The target is the outer membrane protein assembly factor BamC from Kangiella koreensis.

Target sequence: CSWFSAKDGTEDIDDRYMKSQQDLELQVPPNVKQIEVQDRYRVPEGVIITNRNAKGKALSLDPPQLLLVGGDGVREDSEQSHPTVWVRHQDTPFMNYVSRFMMQKNIPVISSTEKQISSDWISDEDEDIFSQYIGSYNLDGQRHKVTLEIIGQNANEVAVQARNTQSQRLVDDKWVTMNTSKTVASQFLNAFLGFYDTERTKEARERILEEGTINVSLGTNSQGQIALIAERDLIAIWEHLPSVLEDLNLSVSDRDQSAGIYYFNVKEPETGFWAWLWGNDETNAKVDMEPGDYQIHLAATTYGVSMTFKDEEGNLLDSNLVTKIYPEFAASFKSRGK

Starting nanobody, numbered sequentially: QVQLVESGGGLVQAGGSLRLSCAASGFTFSSYAMAWFRRAPGKEREFVAAISYSGRTTFYTDSVKGRFTISRDHAKNTVSLQMNSLRPEDTAVYYCAADSTGYYWSRPSEYDYWGQGTRVTVSA

Structure prediction before any mutation:
């Protein structure tokens, strides 16, 4: 089949997709244990070459530092008996990404439910999966069954667990059962996470290319602090933010473009006979914030822009407050993307 | 000219079986993911089953799992839906669809080509 006419417009999207993928790889925070995880997970194809080159090391009983911290919104759950990560979850049903991964990578599926997808046999001869995504055992004659399952969920995250459920090796032309492996499960999960990150980046770029809505969700910035996450590029959010603040009857008092900071003011509610009589005024702030001066710190992320709210002195606002104001900001951003 | 032509629909009693077939022409069949959708009276089209371009990967909507089997034959350029243990709620017009990517296999809007549909009626 051809994505053949794709050269006219699709290639521009593909170029941006590739560029965003490169940006993801370059945006790893310096304080993360990236040497153990990020480099090995650099499954943008050639990067898993590191795991291939460490073939003898991959045979150790200790799983490698198993999970790529490939960007904002992914964190390991080391309390689980099987490889598990918490992944930032959005409006799209999460299992759709697992299903697309299986379909696109032609992974044989033996069962599928709302929370679980299990593969049939995957062998080292499955070039798109075994040698590129699950890691290079390069062990002739092995095959594995794996399961991806949602084992937990909160408002903004989904816990995804991988299990290697069956493993066999070829002995004298017969498949013989062998012990299952956390390493195989981890490599499969890393392959999925790489696919998921690519799909999220592609979706974010498509929204930037359209005159569509600007979607904002509640999440965390790269330092783990509560933030609003806008699925648009930094320049777009920088240009839209003053109008959003004005929609909410908040005044921009200053801005520092080099630091990525907007300063704004929440004014005292109007008082007087009419305000007393009606209890409110059209010019009063449309968010439940104490009067005063505040800051919004913008930073680019893998999936868009984080907006971190701070008080006048630069202290992080309480998570309850950010959660309270989030709907009004999200609604204003959504109307601006029209 | 691309064509997807469904056949095999009809009237069947509850608990019975039908096999739908979809003949494809005018495109490189082996490069397309294939799916069946259905539309009951007064309802929107809903996803039934999908199969990857190679046939190795299949997905089903929950209400048909274990009863329906999607398959494809690259030599004949056909995709089939074996429907067993049919129920009255399976009554619908069934549509064959083709998508070059398979990315959003359950979304009707992502499919490039559609058949005209074949009616399946399951009587109580």
């Amino acid at each position: 089949c051809s994505w053949f006419s794709a050269k006219d417009g699709t290639e521009d999207i593909d170029d941006r997709y590739m560029k965003s993928q490169q940006d993801l790889e370059l945006q790893v925070p310096p304080n993360v244990k990236q040497i153990e995880v990020q480099d090995r997970y650099r499954v943008p194809e050639g990067v898993i070459i590191t795991n291939r080159n460490a073939k003898g090391k991959a045979l150790s009983l200790d799983p490698p530092q198993l999970l790529l911290v490939g960007g904002d919104g992914v964190r390991e759950d080391s309390e689980q008996s099987h490889p598990t990560v918490w992944v930032r979850h959005q409006d799209t049903p999460f299992m759709n990404y697992v299903s697309r991964f299986m379909m696109q990578k032609n992974i044989p599926v033996i069962s599928s439910t709302e929370k679980q997808i299990s593969s049939d046999w995957i062998s080292d001869e499955d070039e798109d999966i075994f040698s590129q995504y699950i890691g290079s055992y390069n062990l002739d004659g092995q095959r594995h069954k794996v399961t991806l399952e949602i084992i937990g969920q909160n408002a903004n995250e989904v816990a995804v667990q991988a299990r290697n459920t069956q493993s066999q090796r070829l002995v004298d032309d017969k498949w013989v059962t062998m012990n299952t492996s956390k390493t195989v499960a981890s490599q499969f999960l890393n392959a999925f996470l790489g696919f998921y990150d690519t799909e999220r980046t592609k979706e974010a770029r498509e929204r930037i290319l359209e005159e569509g809505t600007i979607n904002v969700s509640l999440g965390t910035n790269s330092q783990g602090q509560i933030a609003l996450i806008a699925e648009r590029d930094l320049i777009a959010i920088w240009e839209h933010l003053p109008s959003v603040l004005e929609d909410l009857n908040l005044s921009v008092s200053d801005r520092d473009q080099s630091a990525g900071i907007y300063y704004f003011n929440v004014k005292e509610p109007e008082t007087g006979f009419w305000a007393w009589l009606w209890g409110n005024d059209e010019t009063n702030a449309k968010v439940d914030m104490e009067p005063g001066d505040y800051q919004i710190h913008l930073a680019a992320t893998t999936y868009g822009v984080s907006m971190t709210f701070k008080d006048e002195e630069g202290n992080l606002l309480d998570s309850n407050l950010v959660t309270k104001i989030y709907p009004e900001f999200a609604a204003s951003f959504k109307s601006r993307g029209k | 000219q691309v064509q997807l032509v469904e056949s095999g629909g009809g009237l069947v009693q509850a608990g019975g079986s039908l096999r739908l077939s979809c003949a494809a022409s005018g495109f490189t069949f082996s490069s397309y993911a294939m799916a069946w959708f259905r539309r009951a009276p007064g309802k929107e089209r809903e996803f039934v089953a999908a199969i990857s371009y190679s046939g190795r990967t299949t997905f089903y909507t929950d209400s048909v799992k274990g009863r329906f089997t999607i398959s494809r034959d690259h030599a004949k350029n056909t995709v089939s839906l074996q429907m067993n243990s049919l129920r009255p709620e399976d009554t619908a017009v069934y549509y064959c669809a083709a998508d070059s990517t398979g990315y959003y296999w359950s979304r009707p809007s992502e499919y490039d080509y559609w058949g005209q549909g074949t009616r399946v009626t399951v009587s109580a």

All structures and binding outcomes here were computed; none came from an experiment.

## Candidate 1

Ala33Val + Trp105Phe enlarged a CDR1 side chain and trimmed a CDR3 ring in a nanobody that had no reliable placement on BamC. The model judged the result more likely to bind, making it the current lead. A pose emerged with Phe105 against BamC's Met103, while Val33 made no consistent contact. Phenylalanine may fit that greasy methionine better, though neither change was tested alone.

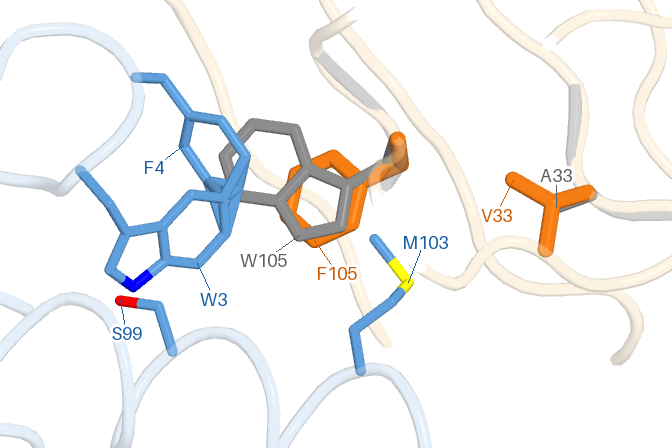
Ala33Val + Trp105Phe overlaid on the new pose, with old side chains gray, new ones orange, and BamC's residues, including Ser99 and Met103, blue. Here and below, any dashes link polar atoms that lie close in one sampled model; only those that persist from model to model count as bonds in the text.

## Candidate 2

Thr57Tyr + Tyr104Gln altered two contact residues. In CDR2, Thr57 had nestled against BamC's Met102, Met103 and Ile107, hydrogen bonding to the Ile107 backbone; in CDR3, Tyr104 had rested on BamC's Arg100. Predicted binding became less likely, and the lead stood. No convincing pose remained, perhaps because tyrosine crowded the threonine's niche or Arg100 lost its aromatic partner.

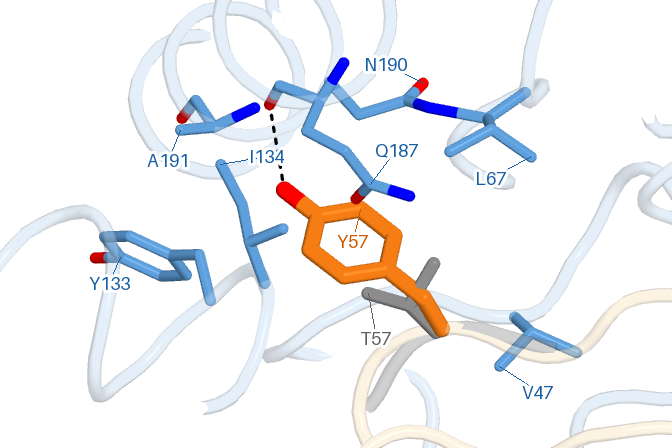
Thr57Tyr overlaid on the new pose, near BamC's Tyr133, Ile134 and Gln187.

## Candidate 3

Next came Arg56Ile + Thr57Glu + Tyr103Asn. Beside Thr57 and its backbone bond, Arg56 had formed a salt bridge with BamC's Asp126, while CDR3's Tyr103 had hydrogen bonded to BamC's Glu199 and Lys202. The candidate was less likely to bind, by the model, and was dropped. Its placement was uncertain; losing the bridge, removing the ring or putting charge against a hydrophobic patch could each have contributed.

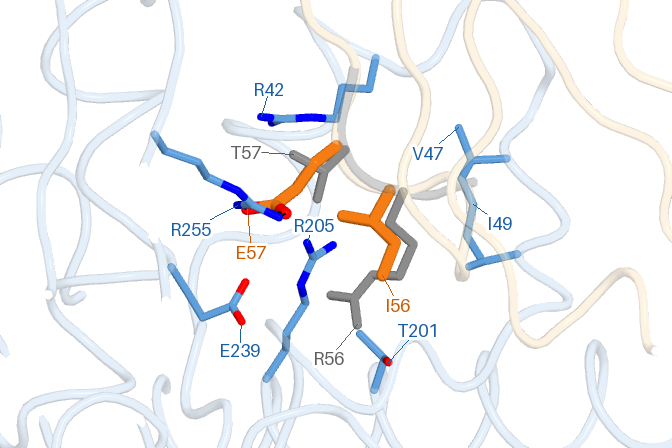
Arg56Ile + Thr57Glu overlaid on the new pose, near BamC's Arg42, Arg205 and Arg255.

## Candidate 4

Tyr53Trp + Ser54Arg enlarged two CDR2 residues that met BamC's Asn106, the tyrosine by packing and the serine by a hydrogen bond. The modelled chance of binding was about the same, so the lead stayed. The pose became unreliable, leaving no contacts to explain the tie.

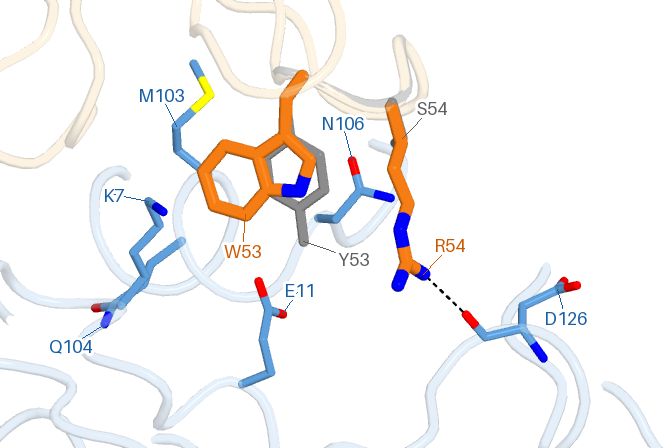
Tyr53Trp + Ser54Arg overlaid on the new pose, near BamC's Gln104, Asn106 and Asp126.

## Candidate 5

Ser31Asp + Tyr53Trp + Thr101Glu spanned all three loops. Ser31 had lacked a regular partner, Tyr53 had leaned on BamC's Asn106, and Thr101 had grazed BamC's Gln104. Slightly more likely to bind in the prediction, this became the lead. Trp53 lay against Gln104 and Glu101 bonded to it through its own backbone, while Asp31 stayed free. Binder residues Lys65 and Tyr104 also gained hydrogen bonds, so the small benefit may have been shared.

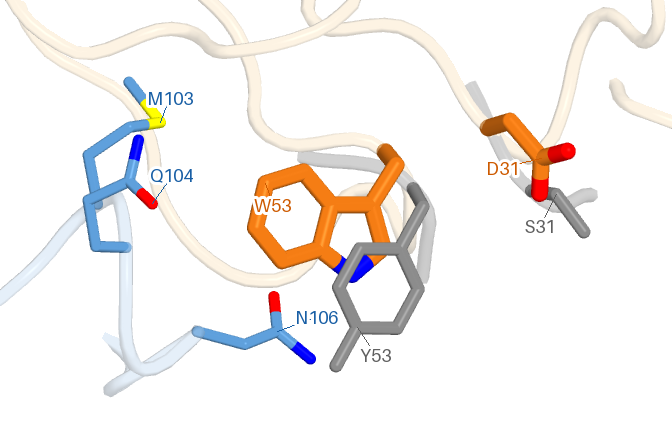
Ser31Asp + Tyr53Trp with BamC's Met103, Gln104 and Asn106.

## Candidate 6

Trp53Val + Arg56His + Thr57Asn + Glu101Thr + Phe105Leu replaced both of those Gln104 partners, along with the residues holding BamC's Asp126 and Ile107 and the ring on its Ser99 and Met103. The model rated binding far less likely, and the changes were discarded. No dependable pose survived, plausibly because smaller side chains surrendered both packing and the salt bridge.

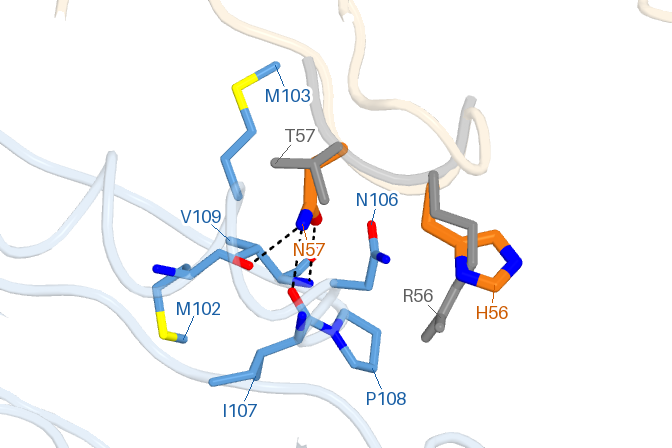
Arg56His + Thr57Asn overlaid on the new pose, near BamC's Met102, Ile107 and Pro108.

## Candidate 7

Ile51Met + Ser52Tyr + Trp53Leu + Thr58Tyr + Gly102Thr fell mostly in CDR2. Ser52 had hydrogen bonded to BamC's Asn106 and Trp53 had covered its Gln104; the others had only brushed the target. This candidate was far less likely to bind than the current lead, by the model, and was set aside. It could not be placed with confidence, possibly because of added bulk where small residues had sat close to BamC.

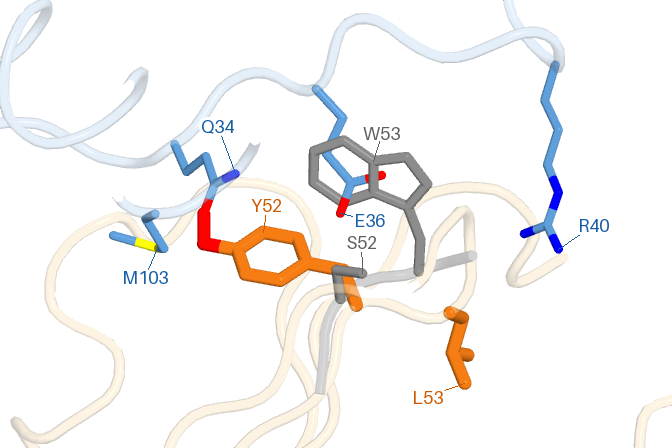
Ser52Tyr + Trp53Leu overlaid on the new pose, near BamC's Gln34, Glu36 and Arg40.

## Candidate 8

Asp31Tyr + Glu101Tyr + Ser106Asp + Arg107Thr + Glu110Arg rearranged charges, mainly in CDR3. Of the old residues, only Glu101 had held a steady contact, its backbone bond to BamC's Gln104. The predicted likelihood of binding rose, giving a new lead. Asp106 formed a salt bridge with BamC's Arg100, Arg110 another with its Glu206, and Tyr101 hydrogen bonded to its Glu199 and Lys202. Thr107 skimmed Arg100, and Tyr31 found no partner. Better charge matching is a plausible explanation.

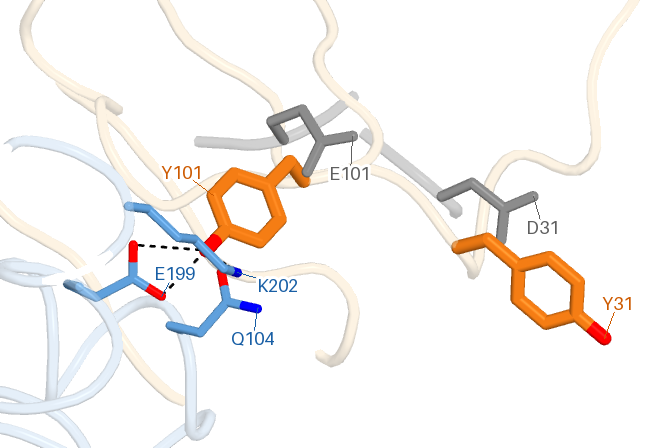
Asp31Tyr + Glu101Tyr with BamC's Gln104, Glu199 and Lys202.

## Candidate 9

Tyr31Ser + Thr107Arg restored two starting residues, replacing the unengaged tyrosine and the threonine at the edge of BamC's Arg100. By the model, binding grew less likely, so neither was kept. Arg107 put positive charge near Arg100, suggesting repulsion, and Tyr101 lost its bond to BamC's Lys202.

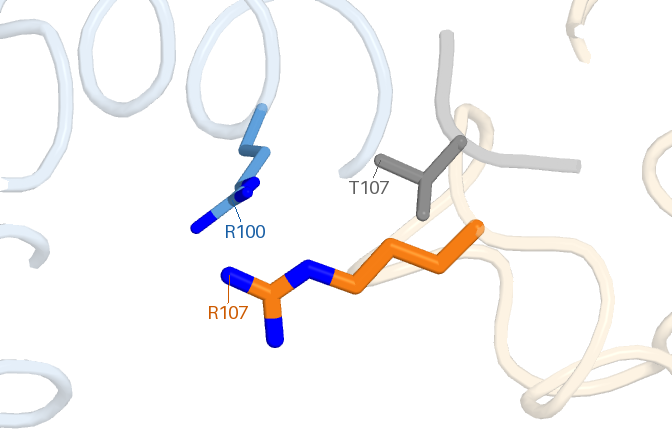
Thr107Arg beside BamC's Arg100.

## Candidate 10

Tyr31Ser + Thr107Tyr repeated the CDR1 change and swapped the threonine near BamC's Arg100 for an uncharged ring. It too was predicted less likely to bind, leaving the lead intact. The pose moved, and Tyr107 made only glancing contact with Arg100. Repulsion cannot explain both results: position 107 may prefer a small residue, or the shared Tyr31Ser may have carried a cost.

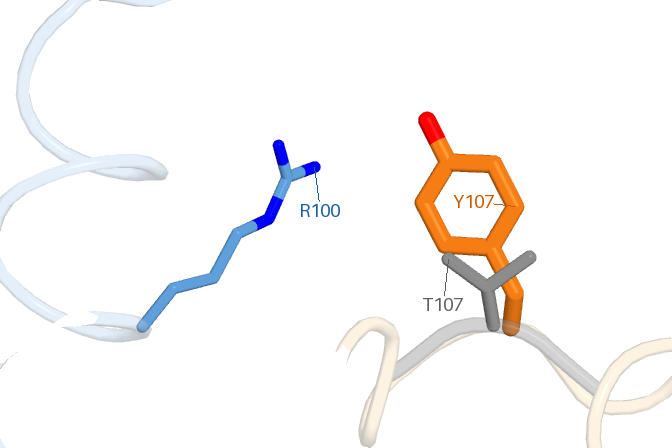
Thr107Tyr beside BamC's Arg100.

## Candidate 11

Tyr31Ser + Val33Ile + Tyr101Gln followed. In the current lead, Tyr31 was free, Val33 had come to rest on BamC's Met103, and Tyr101 bonded to its Glu199 and Lys202. The model found this combination more likely to bind, and it took the lead.

In a shifted pose, Ile33 kept the Met103 contact, Ser31 grazed BamC's Asp14, and Gln101 had no steady partner. The binder's Tyr103 gained packing on BamC's Met103 and Gln104 and a hydrogen bond to Glu199, while Arg110 lost its salt bridge. Closer seating of Tyr103 may have outweighed the lost polar contacts, though no single change can take the credit.

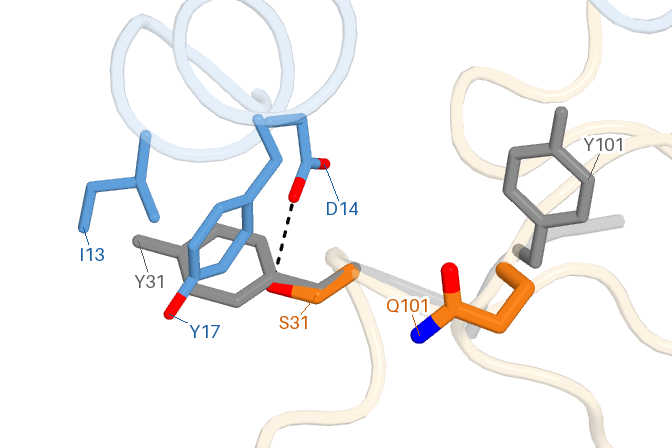
Tyr31Ser + Tyr101Gln overlaid on the new pose, near BamC's Ile13, Asp14 and Tyr17.

## Candidate 12

Gln101His changed only that unpartnered CDR3 glutamine. Predicted binding was about as likely as before, and glutamine stayed. His101 lay against BamC's Arg16 and Lys19, but the binder's Arg56, Tyr104 and Phe105 each lost some packing, so gains and losses may have cancelled.

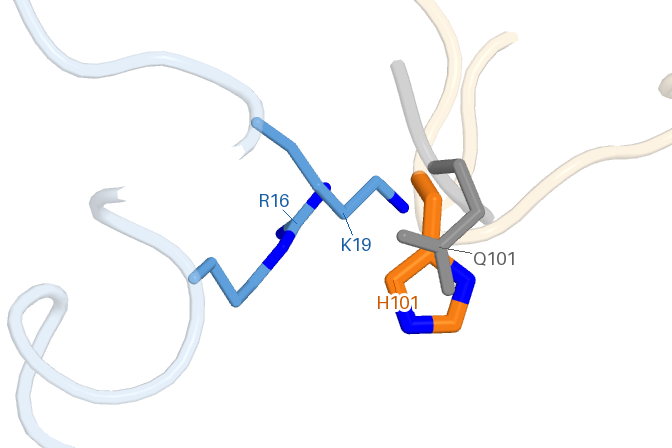
Gln101His with BamC's Arg16 and Lys19.

## Candidate 13

Ser31Asp + Gln101Thr replaced the same glutamine and the serine brushing BamC's Asp14. The pair came out less likely to bind in the model and was not kept. Asp31 had no stable contact, and Thr101 just reached BamC's Gln104. The pose moved, loosening Tyr103 from the target's Arg100, Met103 and Glu199, which probably mattered more than regaining the Arg110 bridge.

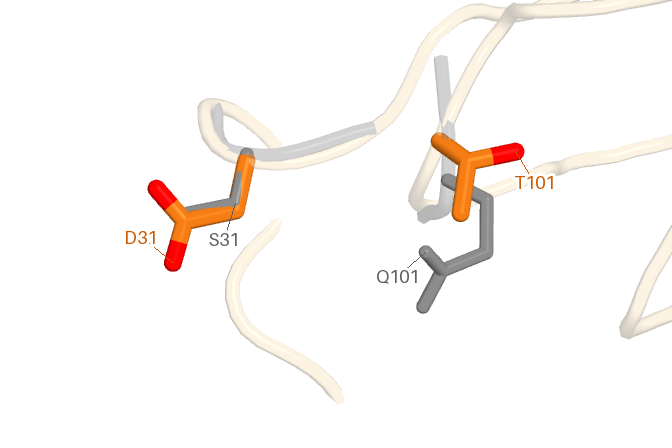
Ser31Asp + Gln101Thr overlaid on the new pose, with no BamC residue near enough to draw.

## Candidate 14

Ser30Arg + Ser31Asp put opposite charges in CDR1, where Ser30 had been free and Ser31 had skimmed BamC's Asp14. The computed chance of binding hardly moved, and the lead held. Neither new residue engaged the target consistently, and contacts elsewhere were both gained and lost, suggesting a tolerant edge of the interface.

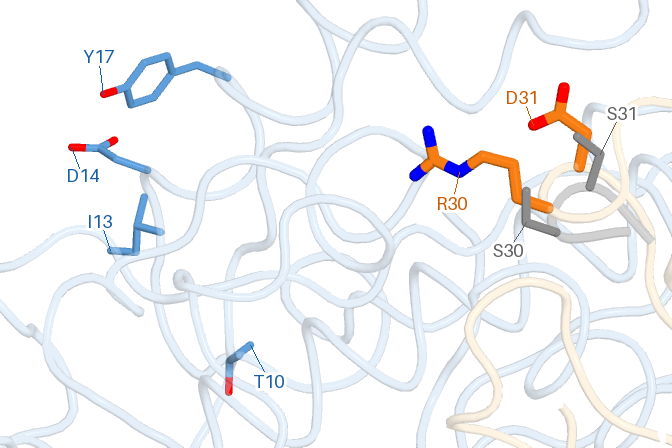
Ser30Arg + Ser31Asp with BamC's Thr10, Ile13, Asp14 and Tyr17.

## What BamC wants from a binder

Candidate 11 was the best overall, predicted far more likely to bind than the start, with moderate confidence in its interface.

Final sequence: QVQLVESGGGLVQAGGSLRLSCAASGFTFSSYIMAWFRRAPGKEREFVAAISWSGRTTFYTDSVKGRFTISRDHAKNTVSLQMNSLRPEDTAVYYCAADSQGYYFDTPSRYDYWGQGTRVTVSA

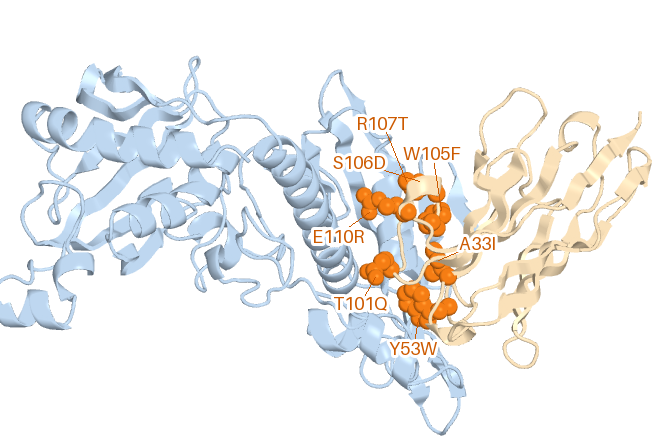
The final complex, with BamC pale blue, the nanobody pale orange and side chains that differ from the start as orange spheres.

The predictions favored hydrophobic cover for BamC's Met103, supplied by Ile33, Thr57, Phe59 and Phe105. In CDR2, they favored small hydroxyl residues, with Ser52 and Ser54 bonding to the target's Asn106 and Thr57 to its Ile107 backbone, alongside an aromatic at 53 and Arg56 paired with its Asp126. In CDR3, Tyr103 and Tyr104 laid their rings against BamC's Arg100 and hydrogen bonded to its Glu199, while acidic Asp106 countered Arg100's charge.

The model disfavored combinations that replaced Thr57, extensively rebuilt CDR2, removed the rings at 103 to 105, or put a bulky or positive residue at 107. Because those changes came in groups, they say more about preserving these patches than about any single side chain.